An arginine on a helix of a Fur family ferric uptake regulator from Bacillota sits at the heart of this site, where a nanobody meets it with both side chains and backbone.

The target: MRYSYQRQRILDYVSDSHAHPSAATVYDALRESMPRLSLGTVYRNLNQLSDAGRIRKIILPDGTCRFDGGMHPHSHIVCSGCGAILDVIPPELPELAAAVREQTGFTLDTFETVMHGRCPACQK

The starting nanobody: QVQLQESGGGLVQPGGSLRLSCAASGDTSGIFVRGWYRQSPGKQRELVATIFLDGETYHVYSVKGRFTISRENAKNAWYLQMNSLKPEDTGVYYCHAVLWSDGESWGQGTQVTVSS

That arginine is target R44. Around it, the binder's CDR1 and CDR3 cover the helix from target G40 to Q48, while CDR2 and the framework gather around target L39. Numbering is sequential along each chain, rather than by an antibody scheme.

All structures and binding outcomes here are computed predictions, not measurements. Each design makes substitutions in the best binder so far, the parent.

Problem: Keep or cut H96Q?

Solution: Keep; predicted binding improves. The CDR3 histidine only grazes target S38, whereas glutamine hydrogen-bonds to it, perhaps because a flexible amide reaches the hydroxyl more easily. Binder E104 gains a hydrogen bond to target T41, though binder V33 and T50 lose some packing.

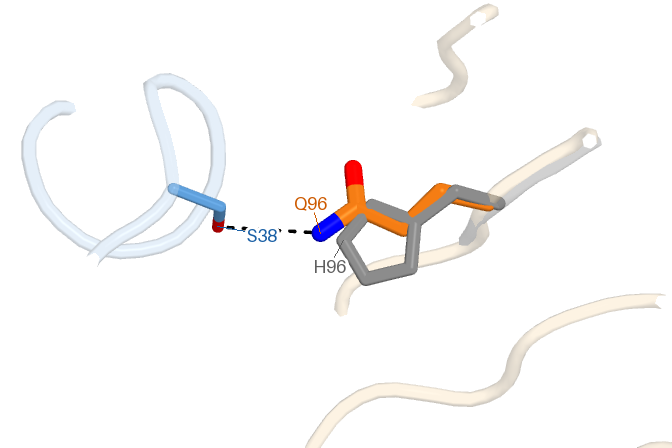
H96Q beside target S38, with the old side chain gray, the new one orange and target residues blue. Only one of the repeated predictions is pictured each time, with dashes for its possible hydrogen bonds; the discussion ignores those that don't recur across predictions.

Problem: Does F32P/L53V/D54S make a stronger or weaker binder?

Solution: Far weaker, by prediction. In the parent, F32 in CDR1 rests against target Y43, R44 and N47, while the two CDR2 residues make no lasting contact. The variant has no reliable placement, and this design alone cannot assign blame.

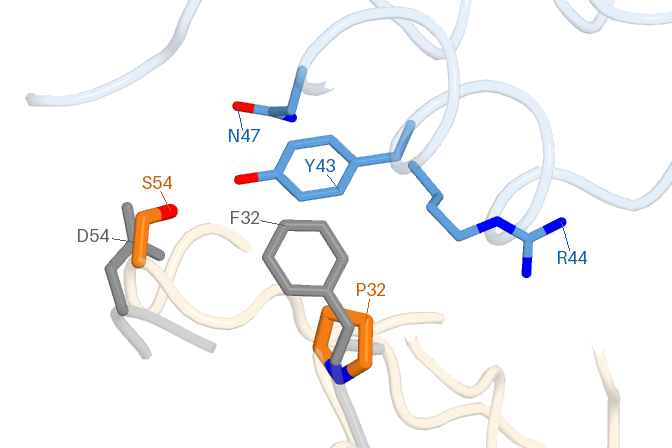
F32P and D54S with target Y43, R44 and N47.

Problem: Does F32P alone loosen the binder's hold?

Solution: Yes, the predicted hold drops sharply, again without a dependable pose. Proline is enough to do the damage in this parent, plausibly because nothing makes up for the broad ring it replaces.

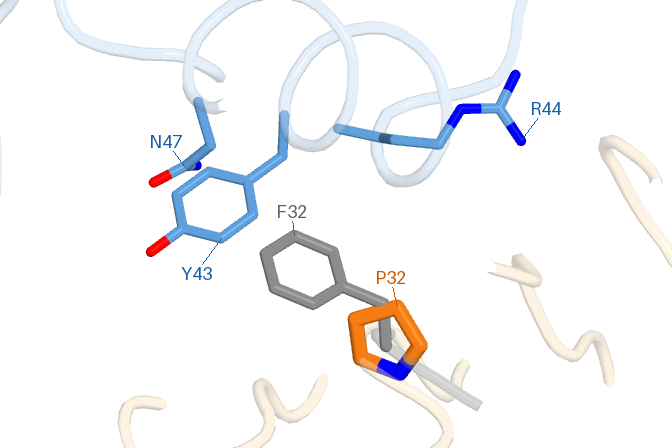
F32P laid onto the parent's pose, near target Y43, R44 and N47.

Problem: Is L53V/D54S/L99Q predicted to improve on the parent?

Solution: Yes, and all three carry forward. The smaller CDR2 residues now brush target Y43, and binder V33 and T50 regain their packing on target Y43 and L39, respectively. In CDR3, Q99 keeps leucine's backbone hydrogen bond to target R44. No single substitution can claim the gain.

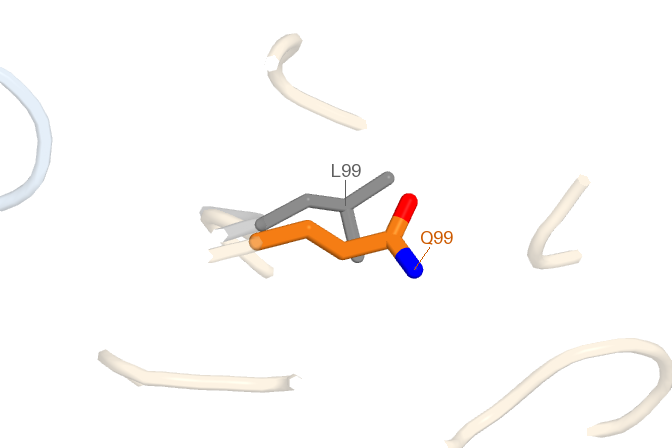
L99Q, with no target residue close enough to draw.

Problem: Does F32P/V33A/G103Y sacrifice binding strength?

Solution: No, predicted strength improves, making this the parent. In CDR1, P32 retains only target Y43 and A33 only target G40. In CDR3, Y103 keeps the backbone hydrogen bond to target R44, which binder W100 now leans against too. Proline's cost evidently depends on context: V33A, G103Y or both seem to compensate.

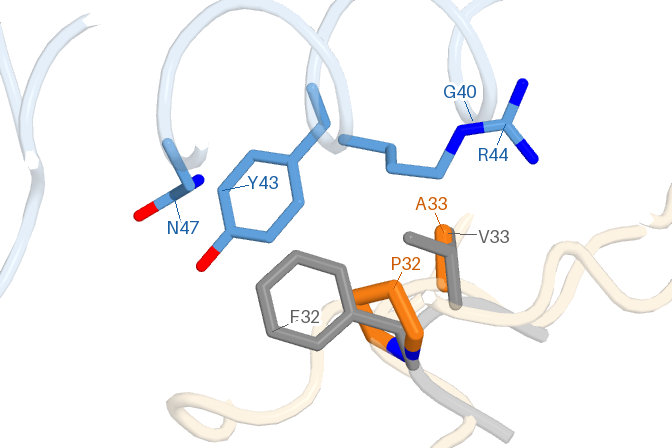
F32P and V33A with target G40, Y43, R44 and N47.

Problem: What is the call on F52Y: keep or cut?

Solution: Cut; modelled binding is much worse, with no convincing pose. F52 in CDR2 nestles against target L39 and Y43. Tyrosine adds just a hydroxyl, suggesting that this greasy spot has little tolerance for extra bulk or polarity.

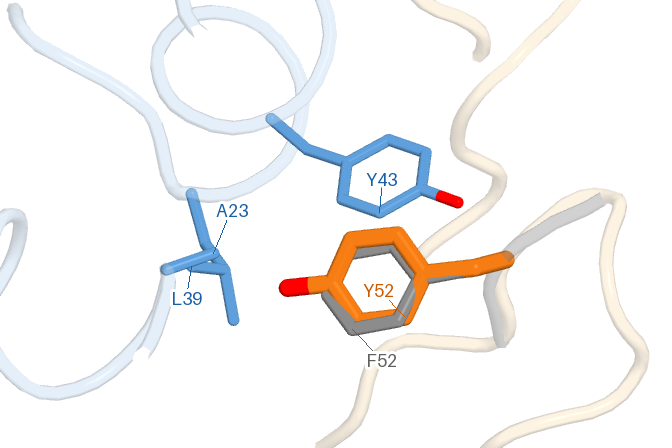
F52Y laid onto the parent's pose, near target A23, L39 and Y43.

Problem: Would you expect stronger or weaker binding from E56D/D102N/Y103G?

Solution: Much weaker is the prediction. D56 in CDR2 still meets target T64. In CDR3, N102 gives up a negative charge and a glancing contact with target R7, and G103 loses the backbone hydrogen bond to target R44. A looser grip on the arginines may be responsible.

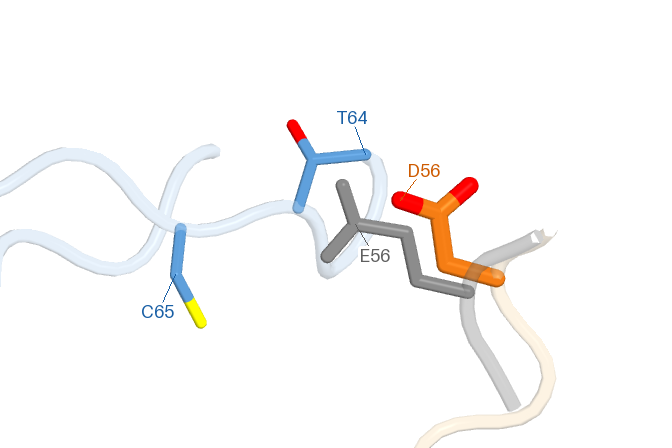
E56D with target T64 and C65.

Problem: Does E56V/D102Y/Y103D reduce the hold on the target?

Solution: Yes, the computed hold is greatly reduced. Binder E56 leaves its place against target T64 to a valine, while acid and ring swap positions beside target R44. With no trustworthy pose, contacts cannot tell us which change matters.

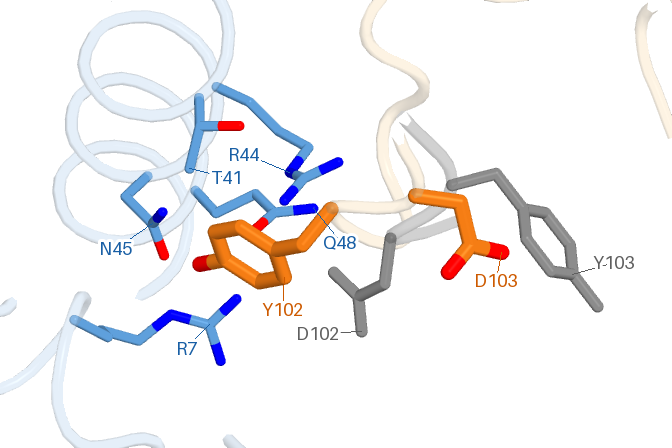
D102Y and Y103D laid onto the parent's pose, near target R7, T41, R44 and Q48.

Problem: Is F52H predicted to beat the parent?

Solution: No, it is a long step backward, and no clear pose emerges. Histidine is aromatic but smaller and more polar than phenylalanine, so it probably makes a poor partner for target L39 and Y43.

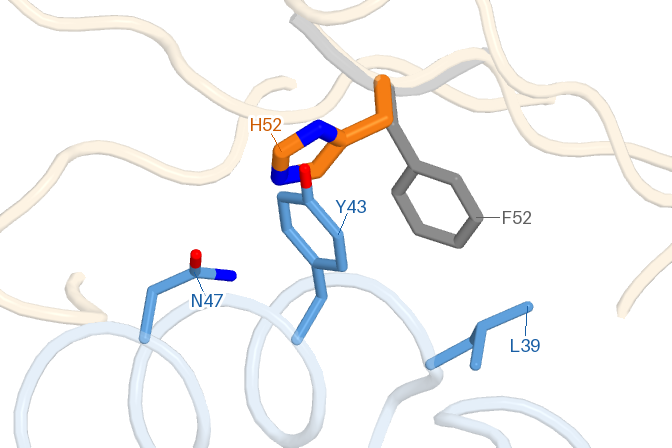
F52H laid onto the parent's pose, near target L39, Y43 and N47.

Problem: Does P32I cost binding strength?

Solution: No, predicted strength rises, and this becomes the parent. Isoleucine keeps proline's contact with target Y43 and also reaches R44, whose hydrocarbon stem likely suits a branched nonpolar neighbour. Binder W100 trades its packing on target R44 for D51.

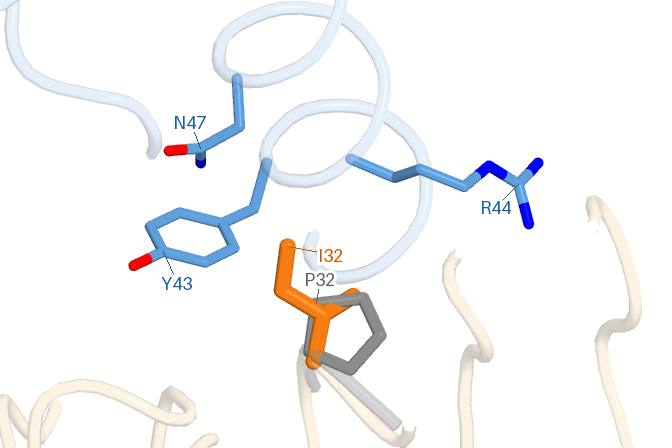
P32I with target Y43, R44 and N47.

Problem: Should I32V/E56N/D102I stay or go?

Solution: Go; predicted binding is far worse, and the pose is uncertain. In this parent, binder D102 forms salt bridges with target R2 and R44, which isoleucine cannot do. That is a plausible cause, but the side chains facing target Y43 and T64 also shorten.

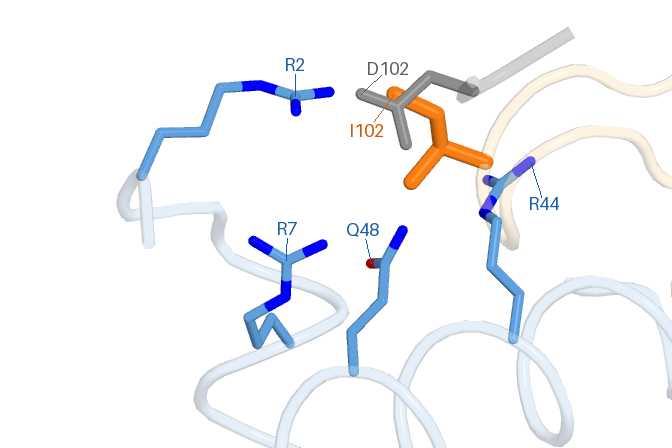
D102I laid onto the parent's pose, near target R2, R7, R44 and Q48.

Problem: Is the binder stronger or weaker with I32F?

Solution: Weaker, as modelled. Phenylalanine keeps isoleucine's contacts with target Y43 and R44 and adds N47, so the contacts do not explain the loss. Touching more of the target need not mean fitting it better.

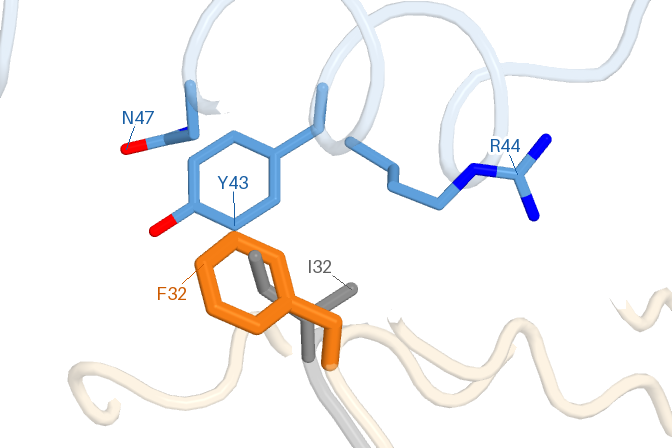
I32F with target Y43, R44 and N47.

Problem: Does E56S/V98W/Y103H weaken the grip?

Solution: Yes, the predicted grip weakens severely, leaving no credible pose. V98 in CDR3 lies against target G40 and R44, where tryptophan may be too large. The accompanying substitutions, beside target T64 and R44, could also contribute.

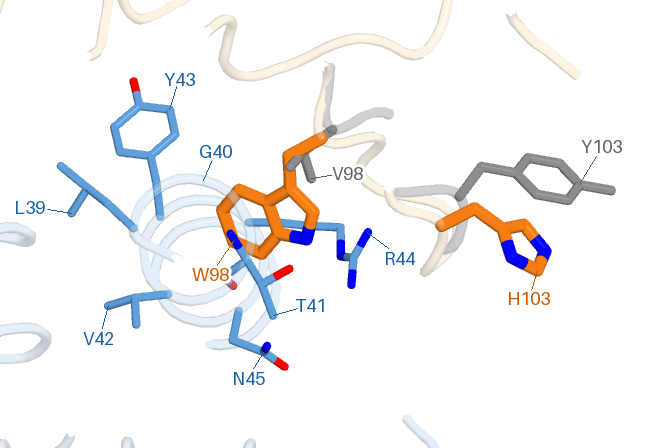
V98W and Y103H laid onto the parent's pose, along target L39 to N45.

Problem: Is F52Q an improvement on the parent?

Solution: No, it is predicted to be far worse, with no settled placement. A flexible polar amide presumably cannot replace a flat hydrophobic ring against target L39 and Y43.

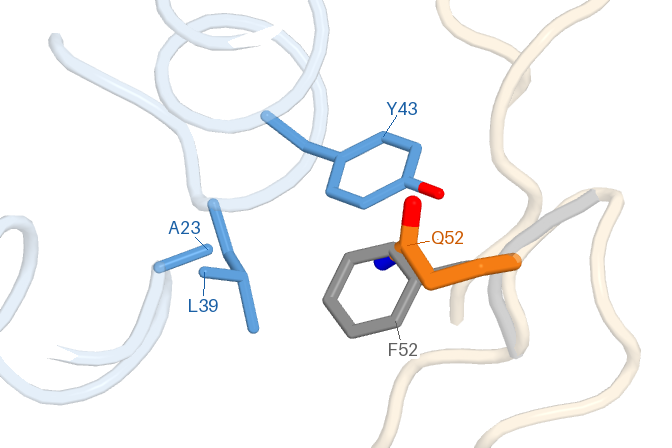
F52Q laid onto the parent's pose, near target A23, L39 and Y43.

Problem: Does S54Q/Q99K/D102N give up binding strength?

Solution: Yes, predicted strength falls. Binder Q54 turns a light touch on target Y43 into a hydrogen bond. However, binder K99 loses the backbone bond to target R44, and N102 offers a hydrogen bond to that arginine in place of salt bridges to target R2 and R44. Making CDR3 more positive beside arginines probably outweighs the gain.

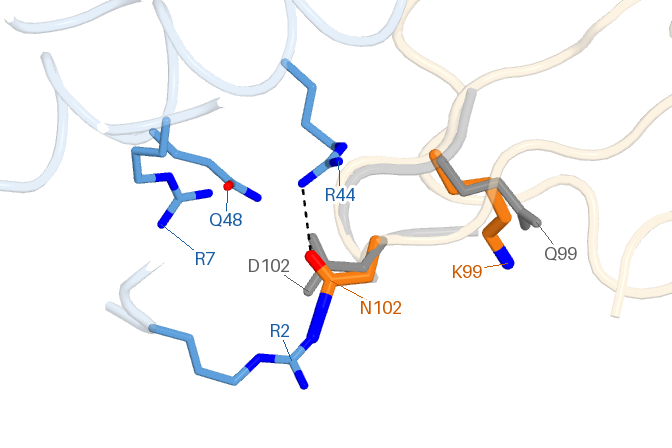
D102N and Q99K with target R2, R7, R44 and Q48.

Problem: Keep or cut F52P?

Solution: Cut; computed binding worsens greatly, and the pose is unresolved. Proline removes the ring that meets target L39 and Y43, and may also distort the CDR2 backbone.

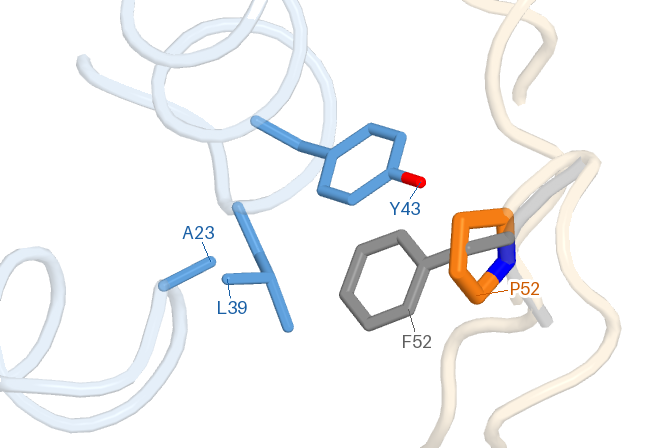
F52P laid onto the parent's pose, near target A23, L39 and Y43.

Problem: Would F52L give a stronger or weaker binder?

Solution: Much weaker, the prediction says. Leucine still contacts target L39 and Y43, but the pose shifts. Binder V53 and S54 settle onto target Y43, and binder E56 hydrogen-bonds to target S22. Meanwhile, framework Y37 loses its hydrogen bond to the backbone of target L39, framework L47 slips off that same leucine, and binder Q96 loses its bond to target S38. Hydrophobicity alone seems insufficient: phenylalanine's shape may set how the nanobody sits.

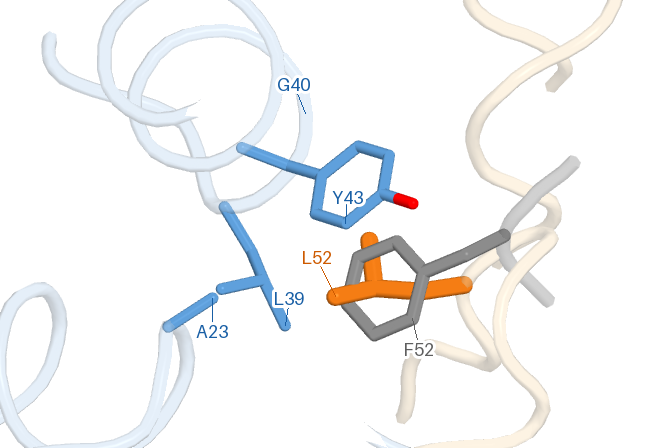
F52L with target A23, L39, G40 and Y43.

The best design overall is the one made by P32I. It carries F32I/V33A/L53V/D54S/H96Q/L99Q/G103Y relative to the start and is predicted to bind far better, with a confidently modelled interface.

Its sequence: QVQLQESGGGLVQPGGSLRLSCAASGDTSGIIARGWYRQSPGKQRELVATIFVSGETYHVYSVKGRFTISRENAKNAWYLQMNSLKPEDTGVYYCQAVQWSDYESWGQGTQVTVSS

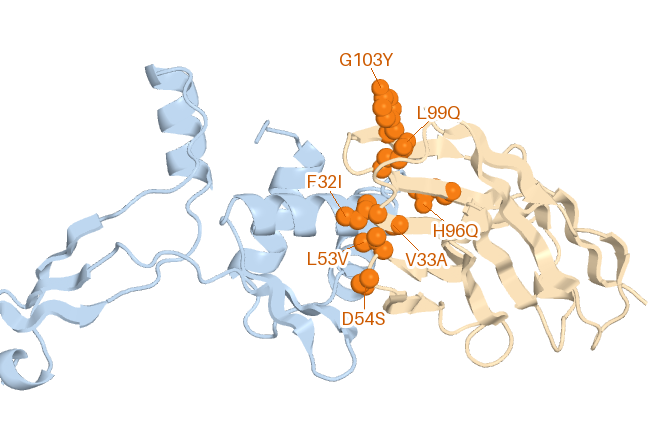
The final complex, with the target pale blue, the binder pale orange and side chains that differ from the start as orange spheres.

So what does this target want? Around target L39 and Y43, the predictions favor closely fitted hydrophobic packing, with binder F52 supported by L47, T50 and Y58. At binder position 32, isoleucine is preferred over proline or phenylalanine in the final background. Target S38 and T41 suit hydrogen-bonding partners, supplied by binder Q96 and E104.

Along the helix, the favored CDR3 places compact V98 against target G40, the Q99 backbone against target R44, broad W100 over target N47, Q48 and D51, and acidic D102 by target R2 and R44.

The predictions argue most clearly against replacing binder F52, even with tyrosine or leucine. They also caution against losing the binder's E56 or D102, or adding bulk at 98 or positive charge at 99, although those changes appear only alongside other substitutions.